Engineer: The target is the acyl carrier protein from Myxococcia: MSRAEILGRIQLMMKELFELDSVRVQPDARLVEDLELDSLDAIDLAVKVEETTGLAFDEARIRELRTVDDVIVAIEGIVSAQGLPALRSLAPAQTDR

The starting antibody Fv, with VH and VL each numbered sequentially, is: VH: QVQLVQSGAEVKKPGSSVKVSCKASGGSIRNLVISWVRQAPGQGLEWMGWIIPIAGKTNYAQKFQGRVIITADESSNTAYMELNSLKSEDTAVYYCAKIITNAAYVPYWPIVLLFDIWGQGTMVTVSS VL: DIVLTQTPLSLPVSLGDQASISCRSSQSLVNSRGNIYLHWYLQKPGQSPKLLIYKVSNRASGVPDRFSGSGSGTDFTLKISRVEAEDLGVYFCSQDSRDTPLTFGAGTKLELK

Structure prediction before any mutation:
């Protein structure tokens, strides 16, 4: 997934969970100081990320992050570590009959 | 599914001290916020303070500053509240309660002080 | 400190009645994002308090939908659409505004007529 696609998904999640307009959810936005998130929001976001993507992303991991860009980088890292290399080794599946 | 079990009822004389225990099971207290709240007979709830065991950090309500000591022993998985210089007004049920977060060790984000798990309470009676 | 004033202090009901409990704060609890850290606990006779509703209107796990919370600013309400015997007890509101100490209301006792 591209960074732009990841940002778009984050903006949708923040709008659905916290009613935050996408204009506020930009890479340089600070999660606490600008978006005013708290420990309950981190729990809700962790649950939503796991439901939406199937990726494990717990409260502790979210609460280490400072900006929306940090969330993008973290998601990029998880996607890279958990599934894409194994799926790419199966990429010739178009030749299945 | 943390559970909190408190020590038994105590009868104390004015001027003495009491130390109430709060033993956790189903999880370690290390990464939690354990708070103490009391309830005088027929009265409302009064927050006393909290501890974050992994950080060794406490915060006491101003009313109890200087009289209350909140500690934790990770090896026994037990938190303690000690109240000194007891008065008859300190007669109450004392509760320990867990704050909802399980990641208290992660700083920066503000923690919502929402009590999701409570101990059964410990009656402390102060009389001469 | 933020004072929470609950009314009434005692609410006699018959089973099946609607019940409404008020909590008023001495100052606004709304932050700049519209979040409000006002919570409700139920203490049944002989038991410790249990979380009922958090952040005004969110039911805690296992809380029946006959319970609802509402309000903003300084005025908050807990409603029970049809009181059952298991709902009897003392209801407390609490606030967790970060710049002030945590405080509780004095409680509202829901009891049979």
């Amino acid at each position: 997934m591209s960074r732009a696609e990841i940002l778009g998904r984050i903006q949708l999640m923040m709008k659905e969970l916290f009613e935050l307009d996408s204009v506020r959810v930009q890479p340089d936005a600070r999660l606490v100081e600008d978006l005013e998130l708290d420990s309950l929001d981190a729990i809700d976001l962790a649950v939503k990320v796991e439901e939406t993507t199937g990726l494990a992303f717990d409260e502790a991991r979210i609460r280490e992050l400072r900006t929306v860009d940090d969330v993008i980088v973290a998601i990029e890292g998880i996607v890279s570590a958990q599934g894409l290399p194994a799926l790419r080794s199966l990429a010739p599946a178009q030749t299945d009959r | 599914q943390v559970q909190l079990v408190q020590s038994g009822a105590e009868v104390k004389k004015p001027g003495s001290s009491v130390k109430v225990s709060c033993k956790a099971s189903g999880g370690s207290i290390r990464n939690l916020v354990i708070s103490w709240v009391r309830q005088a007979p027929g009265q409302g709830l009064e927050w006393m303070g909290w501890i974050i065991p992994i950080a060794g950090k406490t915060n006491y309500a101003q009313k109890f500053q200087g009289r209350v000591i909140i500690t934790a022993d990770e090896s026994s998985n037990t938190a303690y509240m000690e109240l000194n210089s007891l008065k008859s007004e300190d007669t109450a049920v004392y509760y320990c309660a867990k704050i909802i977060t399980n990641a208290a060790y992660v700083p920066y984000w503000p923690i919502v002080l929402l009590f999701d798990i409570w101990g059964q309470g410990t009656m402390v009676t102060v009389s001469s | 400190d933020i004072v929470l004033t609950q009314t009434p202090l005692s609410l006699p009901v018959s089973l099946g009645d609607q019940a409404s409990i008020s909590c008023r704060s001495s100052q606004s609890l709304v932050n700049s994002r519209g979040n409000i850290y006002l919570h409700w606990y139920l203490q049944k006779p002989g038991q410790s308090p249990k979380l009922l509703i958090y952040k005004v209107s969110n039911r805690a796990s296992g809380v029946p939908d006959r319970f609802s919370g509402s309000g903003s600013g300084t005025d908050f309400t807990l409603k029970i659409s049809r009181v059952e015997a298991e709902d009897l007890g003392v209801y407390f509101c609490s606030q967790d505004s970060r710049d002030t100490p945590l405080t509780f209301g004095a409680g509202t006792k829901l009891e049979l007529k």

Analyst: All structures and binding outcomes here are computed predictions, not measurements.

Engineer: What happens with VH isoleucine 111 to leucine and valine 112 to tyrosine?

Analyst: The mutant is predicted to bind far worse than the start, and no reliable complex emerges. In CDR-H3, Ile111 only grazes target Ser39, whereas Val112 sits against target Asp38 and Leu40 and hydrogen-bonds to Ser39 through its backbone. Tyrosine may be too bulky there, though the replacements cannot be separated.

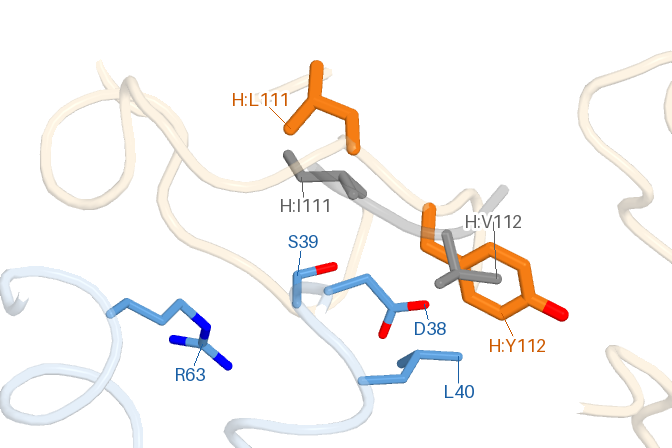
VH isoleucine 111 to leucine and valine 112 to tyrosine near target Asp38, Ser39 and Leu40, with old side chains gray, new ones orange and the target blue. In every panel, a dashed line is a polar contact in that particular model; some don't hold up in repeat predictions, and the text doesn't count them.

Engineer: And VH isoleucine 100 to tyrosine with proline 107 to isoleucine?

Analyst: This pair is expected to enhance affinity greatly and becomes the current lead. The old residues hardly reach the target. Now Tyr100 covers target Leu40 and Ile43, and Ile107 lies against target Arg63. A broad ring suits that hydrophobic helix surface, and either replacement may contribute.

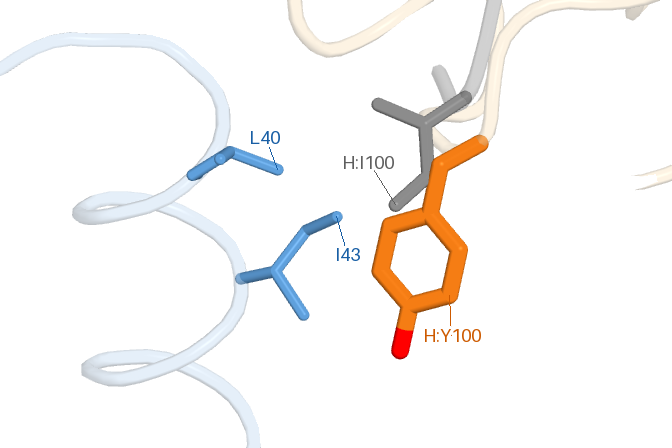
VH isoleucine 100 to tyrosine beside target Leu40 and Ile43.

Engineer: What about VH tyrosine 105 to isoleucine, VH tryptophan 109 to leucine and VL arginine 33 to tryptophan?

Analyst: It scores far below the current lead, without a credible pose. VH Tyr105 normally contacts target Ala42, Ile43 and Ile62, while VH Trp109 fills a site lined by target Leu31, Val32, Leu37 and Ala42. Smaller side chains probably underfill both places, and tryptophan cannot reproduce the salt bridge from VL Arg33 to target Asp41.

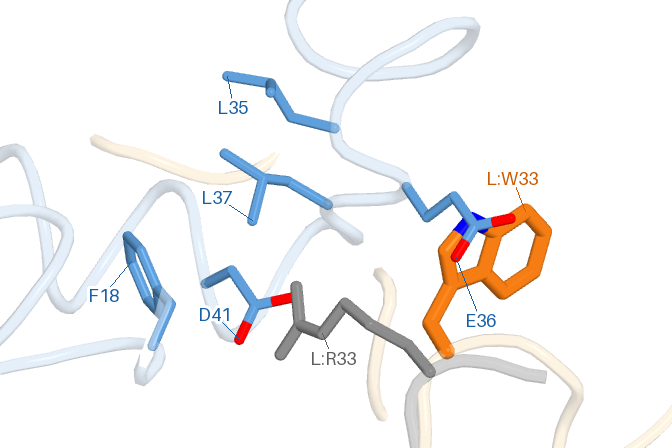
VL arginine 33 to tryptophan, overlaid on the lead's pose near target Glu36 and Asp41.

Engineer: How do VL aspartate 96 to glutamine and leucine 102 to isoleucine fare?

Analyst: They are predicted to be tolerated, scoring about level, so the lead stays. Neither CDR-L3 position holds a steady target contact before or after.

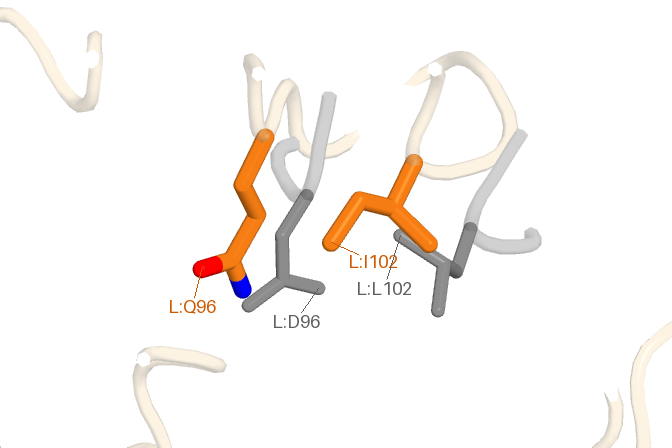
VL aspartate 96 to glutamine and leucine 102 to isoleucine, with no target residue nearby.

Engineer: Take VH tyrosine 100 to leucine and isoleucine 111 to phenylalanine.

Analyst: That mutant comes out far behind in the prediction. Leu100 loses target Ile43 and only brushes Leu40, much like the original isoleucine, while Phe111 gains nothing at target Ser39. This suggests that position 100 needs the ring's reach.

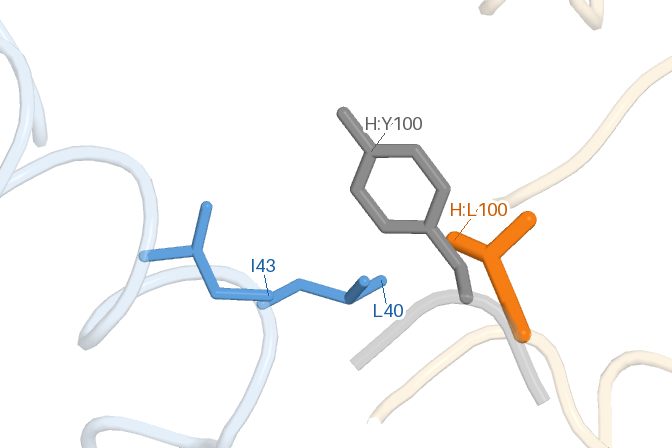
VH tyrosine 100 to leucine beside target Leu40 and Ile43.

Engineer: What of VH asparagine 102 to serine, tyrosine 108 to asparagine and isoleucine 111 to proline?

Analyst: Together they are expected to reduce affinity. Ser102 keeps the hydrogen bond to target Glu59, and Pro111 stays peripheral. Asn108 hydrogen-bonds to target Arg66 and the Arg63 backbone but gives up tyrosine's packing and hydrogen bonds at Val32 and Glu33, the likeliest cost.

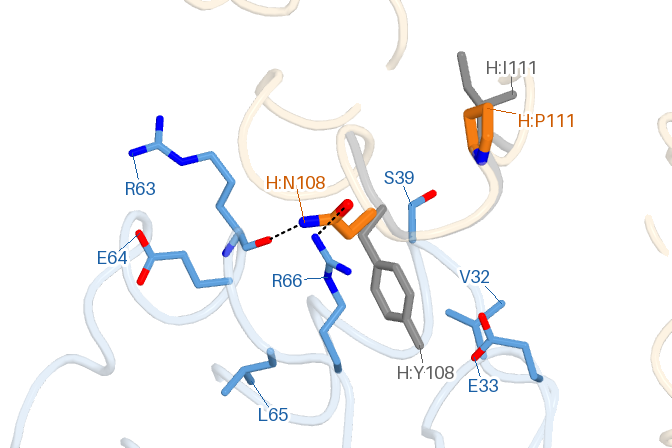
VH tyrosine 108 to asparagine and isoleucine 111 to proline, with target Val32, Glu33, Ser39 and Arg66.

Engineer: And VH threonine 101 to aspartate, with VL tyrosine 37 to leucine and arginine 59 to glutamate?

Analyst: The combination is predicted to be severely damaging. VH Asp101 adds a hydrogen bond to target Ser39, but VL Leu37 loses tyrosine's hydrogen bond and packing with target Asp38. VL position 59 stays out of contact. Extra negative charge may also suit this acidic target poorly.

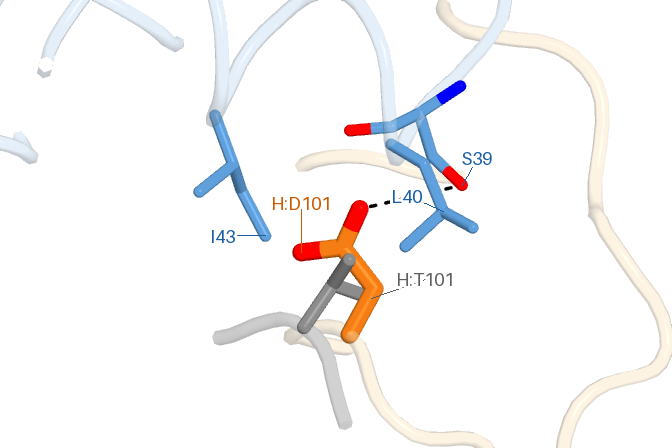
VH threonine 101 to aspartate near target Ser39 and Ile43.

Engineer: Suppose we take VH asparagine 102 to lysine, alanine 104 to aspartate and isoleucine 111 to threonine.

Analyst: It scores far below the lead, with no dependable pose. In the lead, Asn102 hydrogen-bonds to target Glu59, and Ala104 nestles against Glu59 and Arg63. Aspartate there might be repelled by Glu59, but the cause is uncertain.

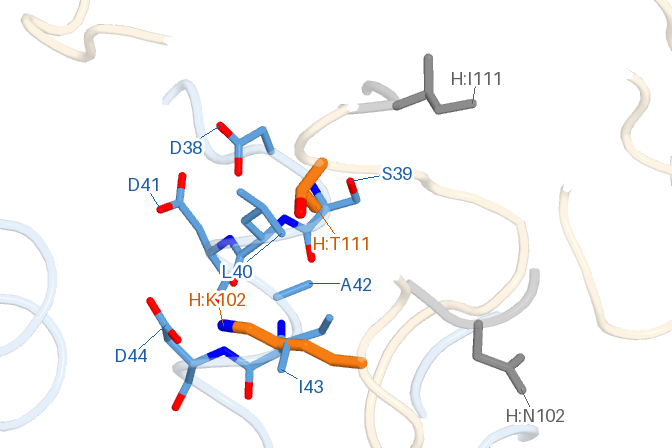
VH asparagine 102 to lysine and isoleucine 111 to threonine, overlaid on the lead's pose near target Ser39, Ile43 and Asp44.

Engineer: What about VL arginine 33 to valine and tyrosine 54 to phenylalanine?

Analyst: Predicted binding is much worse. Val33 still touches target Glu36 but loses the hydrogen bond to its backbone and the salt bridge to Asp41. Framework Phe54 meets target Leu40 more closely, which apparently cannot compensate.

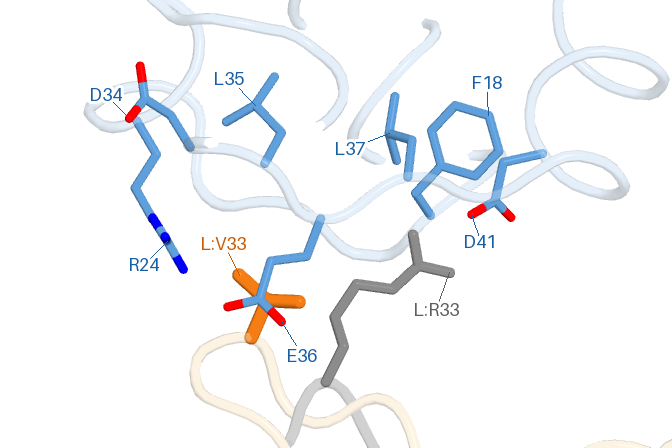
VL arginine 33 to valine near target Glu36 and Asp41.

Engineer: And VH tryptophan 109 to asparagine with VL tyrosine 54 to asparagine?

Analyst: This comes out far behind, and the prediction finds no convincing complex. VL Tyr54 only skims target Leu40, so I suspect VH position 109, where a small polar group would leave the hydrophobic site unfilled.

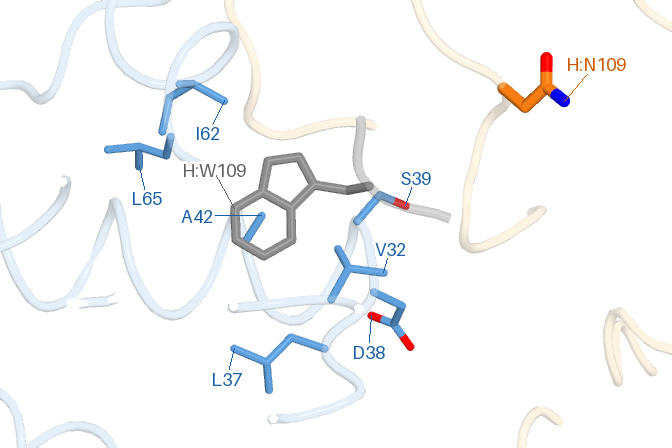
VH tryptophan 109 to asparagine, overlaid on the lead's pose near target Val32, Leu37 and Ala42.

Engineer: How about VH threonine 101 to isoleucine and VL tyrosine 54 to valine?

Analyst: The mutant is predicted to bind worse. VH Ile101 contacts target Ser39 and Ile43 just as threonine does, and VL Val54 loses a marginal touch on target Leu40. These small shifts do not clearly explain the drop.

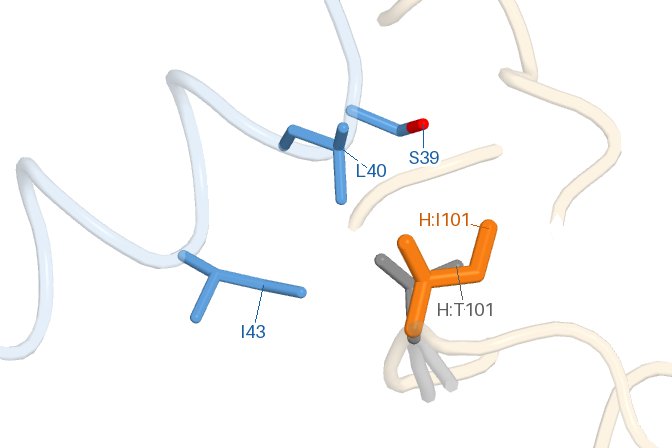
VH threonine 101 to isoleucine near target Ser39 and Ile43.

Engineer: Consider VH asparagine 102 to aspartate, VH tyrosine 108 to phenylalanine and VL asparagine 35 to tyrosine.

Analyst: A large reduction in affinity is expected, and the pose is unresolved. VH Asp102 would face target Glu59 with like charge, VH Phe108 lacks the hydrogen-bonding hydroxyl, and VL Tyr35 adds bulk near target Asp38. Any could be responsible.

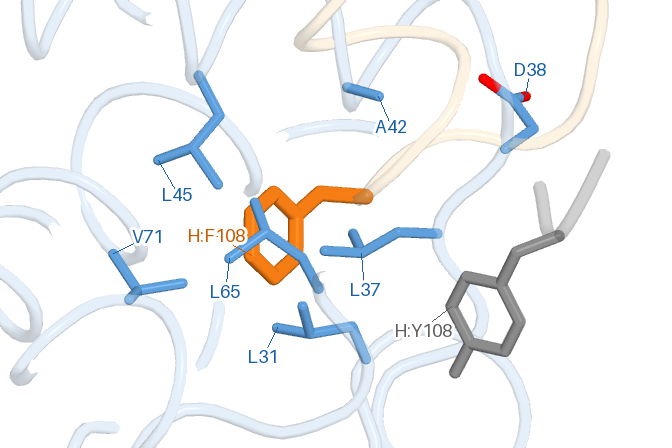
VH tyrosine 108 to phenylalanine, overlaid on the lead's pose, with target Leu31, Leu37 and Leu65.

Engineer: What happens with VH tyrosine 105 to proline, valine 106 to threonine and tyrosine 108 to phenylalanine?

Analyst: These are predicted to be very damaging. Pro105 abandons target Ala42, Ile43 and Ile62, and Phe108 retains only packing against target Arg66. Thr106 and VH Trp109 now approach target Arg63, suggesting a rearranged loop.

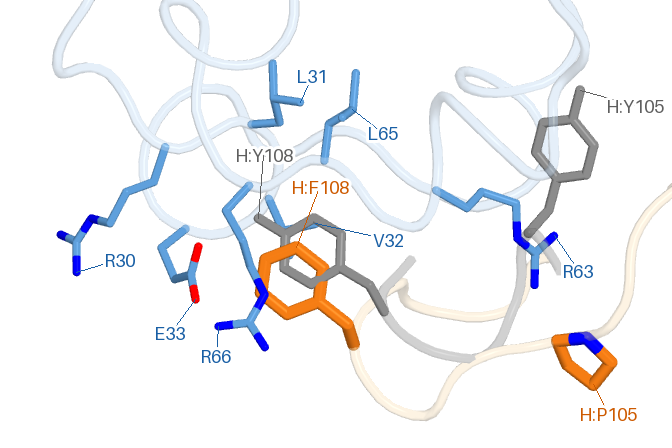
VH tyrosine 105 to proline and tyrosine 108 to phenylalanine, with target Val32, Glu33 and Arg66.

Engineer: And VH alanine 104 to tyrosine with VL arginine 33 to phenylalanine?

Analyst: It scores far below the lead. VH Tyr104 keeps target Arg63 but loses Glu59. VL Phe33, like valine, touches target Glu36 without the hydrogen bond or the Asp41 salt bridge, again suggesting that arginine's polar tip matters.

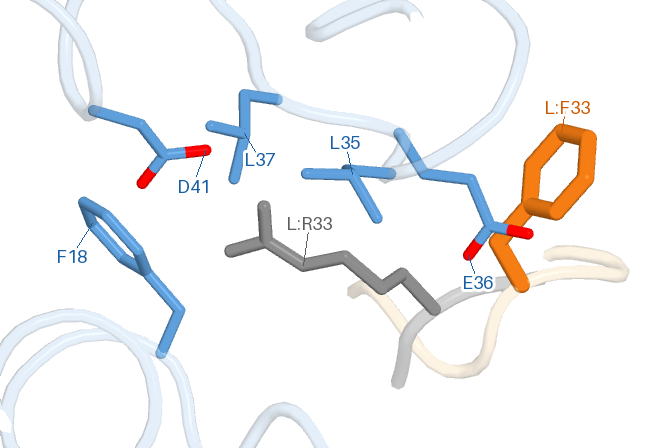
VL arginine 33 to phenylalanine near target Glu36 and Asp41.

Engineer: What about VH leucine 114 to valine, with VL serine 32 to lysine and tyrosine 37 to threonine?

Analyst: Far worse binding is predicted, with no trustworthy pose. In the lead, VH Leu114 contacts target Leu40, while VL Ser32 and Tyr37 hydrogen-bond to target Glu36 and Asp38, respectively. Valine and threonine may be too short, whatever lysine's charge offers.

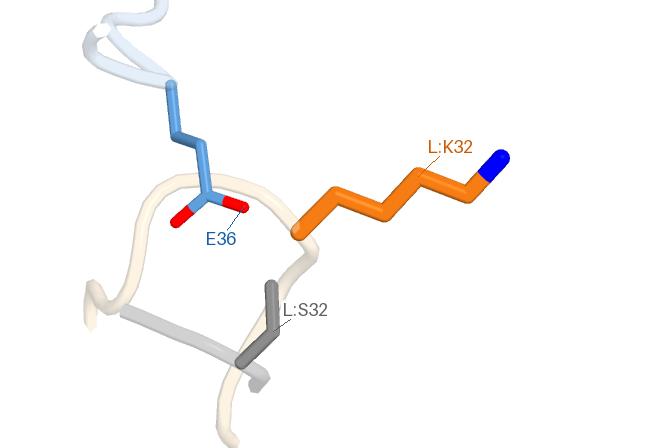
VL serine 32 to lysine, overlaid on the lead's pose beside target Glu36.

Engineer: Take VH serine 28 to tyrosine, VH tryptophan 109 to phenylalanine and VL asparagine 35 to lysine.

Analyst: The set is predicted to be advantageous and becomes the current lead. VL Asn35 scarcely reaches target Asp38, but lysine forms salt bridges with Asp38 and Asp41 and hydrogen-bonds to the Glu36 backbone. Meanwhile, VL Arg33 loses its salt bridge and VL Ser32 its hydrogen bond. VH Phe109 keeps all of tryptophan's contacts except target Leu65, and VH position 28 remains out of contact.

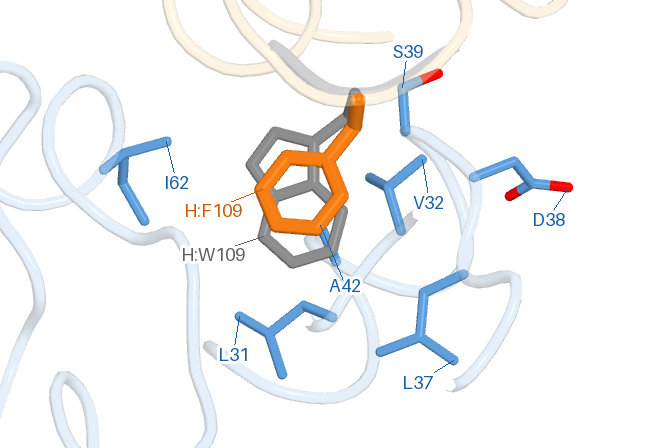
VH tryptophan 109 to phenylalanine among target Leu31, Val32, Leu37 and Ala42.

Engineer: And VH valine 106 to alanine with leucine 113 to glutamine?

Analyst: This comes out ahead in the prediction and takes over as the current lead. Val106 only grazes target Ser39, and neither new residue steadily touches the target, so the effect may be indirect. VL Ser32 and Arg33 regain their bonds to target Glu36 and Asp41, although VL Lys35 loses its hydrogen bond to the Glu36 backbone.

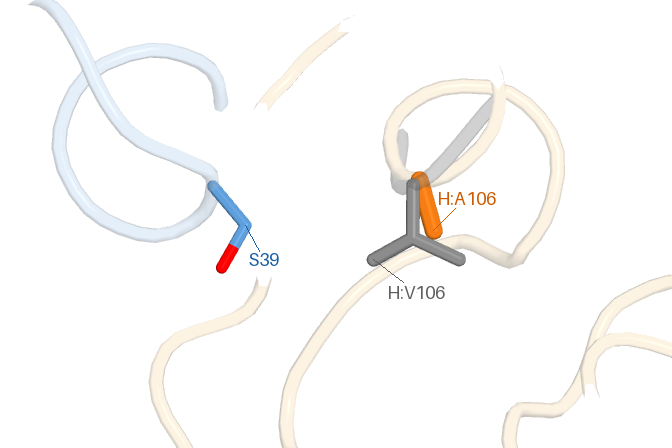
VH valine 106 to alanine near target Ser39.

Engineer: What about VH tyrosine 28 to serine and phenylalanine 109 to tryptophan?

Analyst: Reverting both is expected to reduce affinity, so the lead stays. Trp109 touches the same target residues as phenylalanine, and position 28 touches none. Elsewhere, VH Ile54 loses target Arg63 and VH Tyr108 loses target Leu65. At least one of the reverted positions appears to matter, but which is unclear.

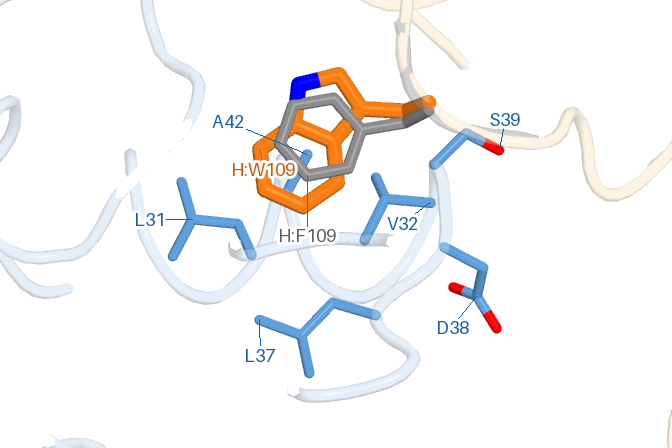
VH phenylalanine 109 to tryptophan among target Leu31, Val32, Leu37 and Ala42.

Engineer: Which design is best overall?

Analyst: The current lead, which scores far above the start with a confidently predicted interface. It carries VH Tyr28, Tyr100, Ala106, Ile107, Phe109 and Gln113, plus VL Lys35: VH: QVQLVQSGAEVKKPGSSVKVSCKASGGYIRNLVISWVRQAPGQGLEWMGWIIPIAGKTNYAQKFQGRVIITADESSNTAYMELNSLKSEDTAVYYCAKIYTNAAYAIYFPIVQLFDIWGQGTMVTVSS VL: DIVLTQTPLSLPVSLGDQASISCRSSQSLVNSRGKIYLHWYLQKPGQSPKLLIYKVSNRASGVPDRFSGSGSGTDFTLKISRVEAEDLGVYFCSQDSRDTPLTFGAGTKLELK

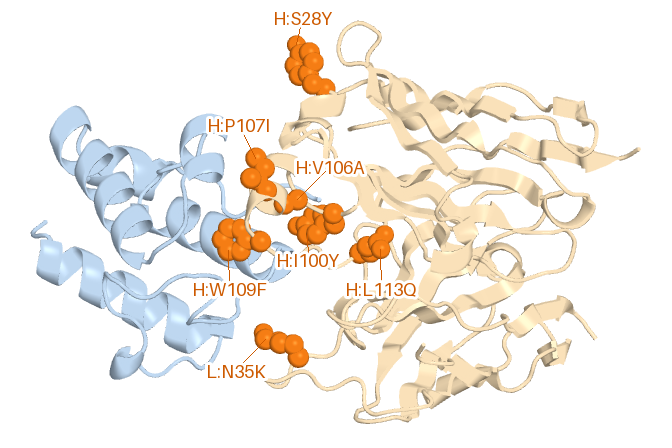
The final complex, with the target pale blue, the binder pale orange and side chains that differ from the start as orange spheres.

Engineer: What does this target want from a binder?

Analyst: The predictions favor an aromatic CDR-H3. VH Tyr100 covers target Leu40 and Ile43, VH Tyr105 covers Ala42, Ile43 and Ile62, and VH Phe109 fills the site around Leu31, Val32 and Leu37. VH Tyr108 adds hydrogen bonds around target Val32, Glu33 and Arg66, VH Ile107 rests against Arg63, and the backbone of VH Pro110 and Val112 holds Ser39.

Opposite target Glu36, Asp38 and Asp41, they favor donors and positive charge from VL Ser32, Arg33 and Tyr37, and possibly Lys35. They disfavor nonaromatic replacements for those VH rings, losing the VH Tyr108 hydroxyl or VL Arg33 charge, bulk at VH 112, and acids near target Glu59. Because the replacements come in groups, each single-position preference remains an inference.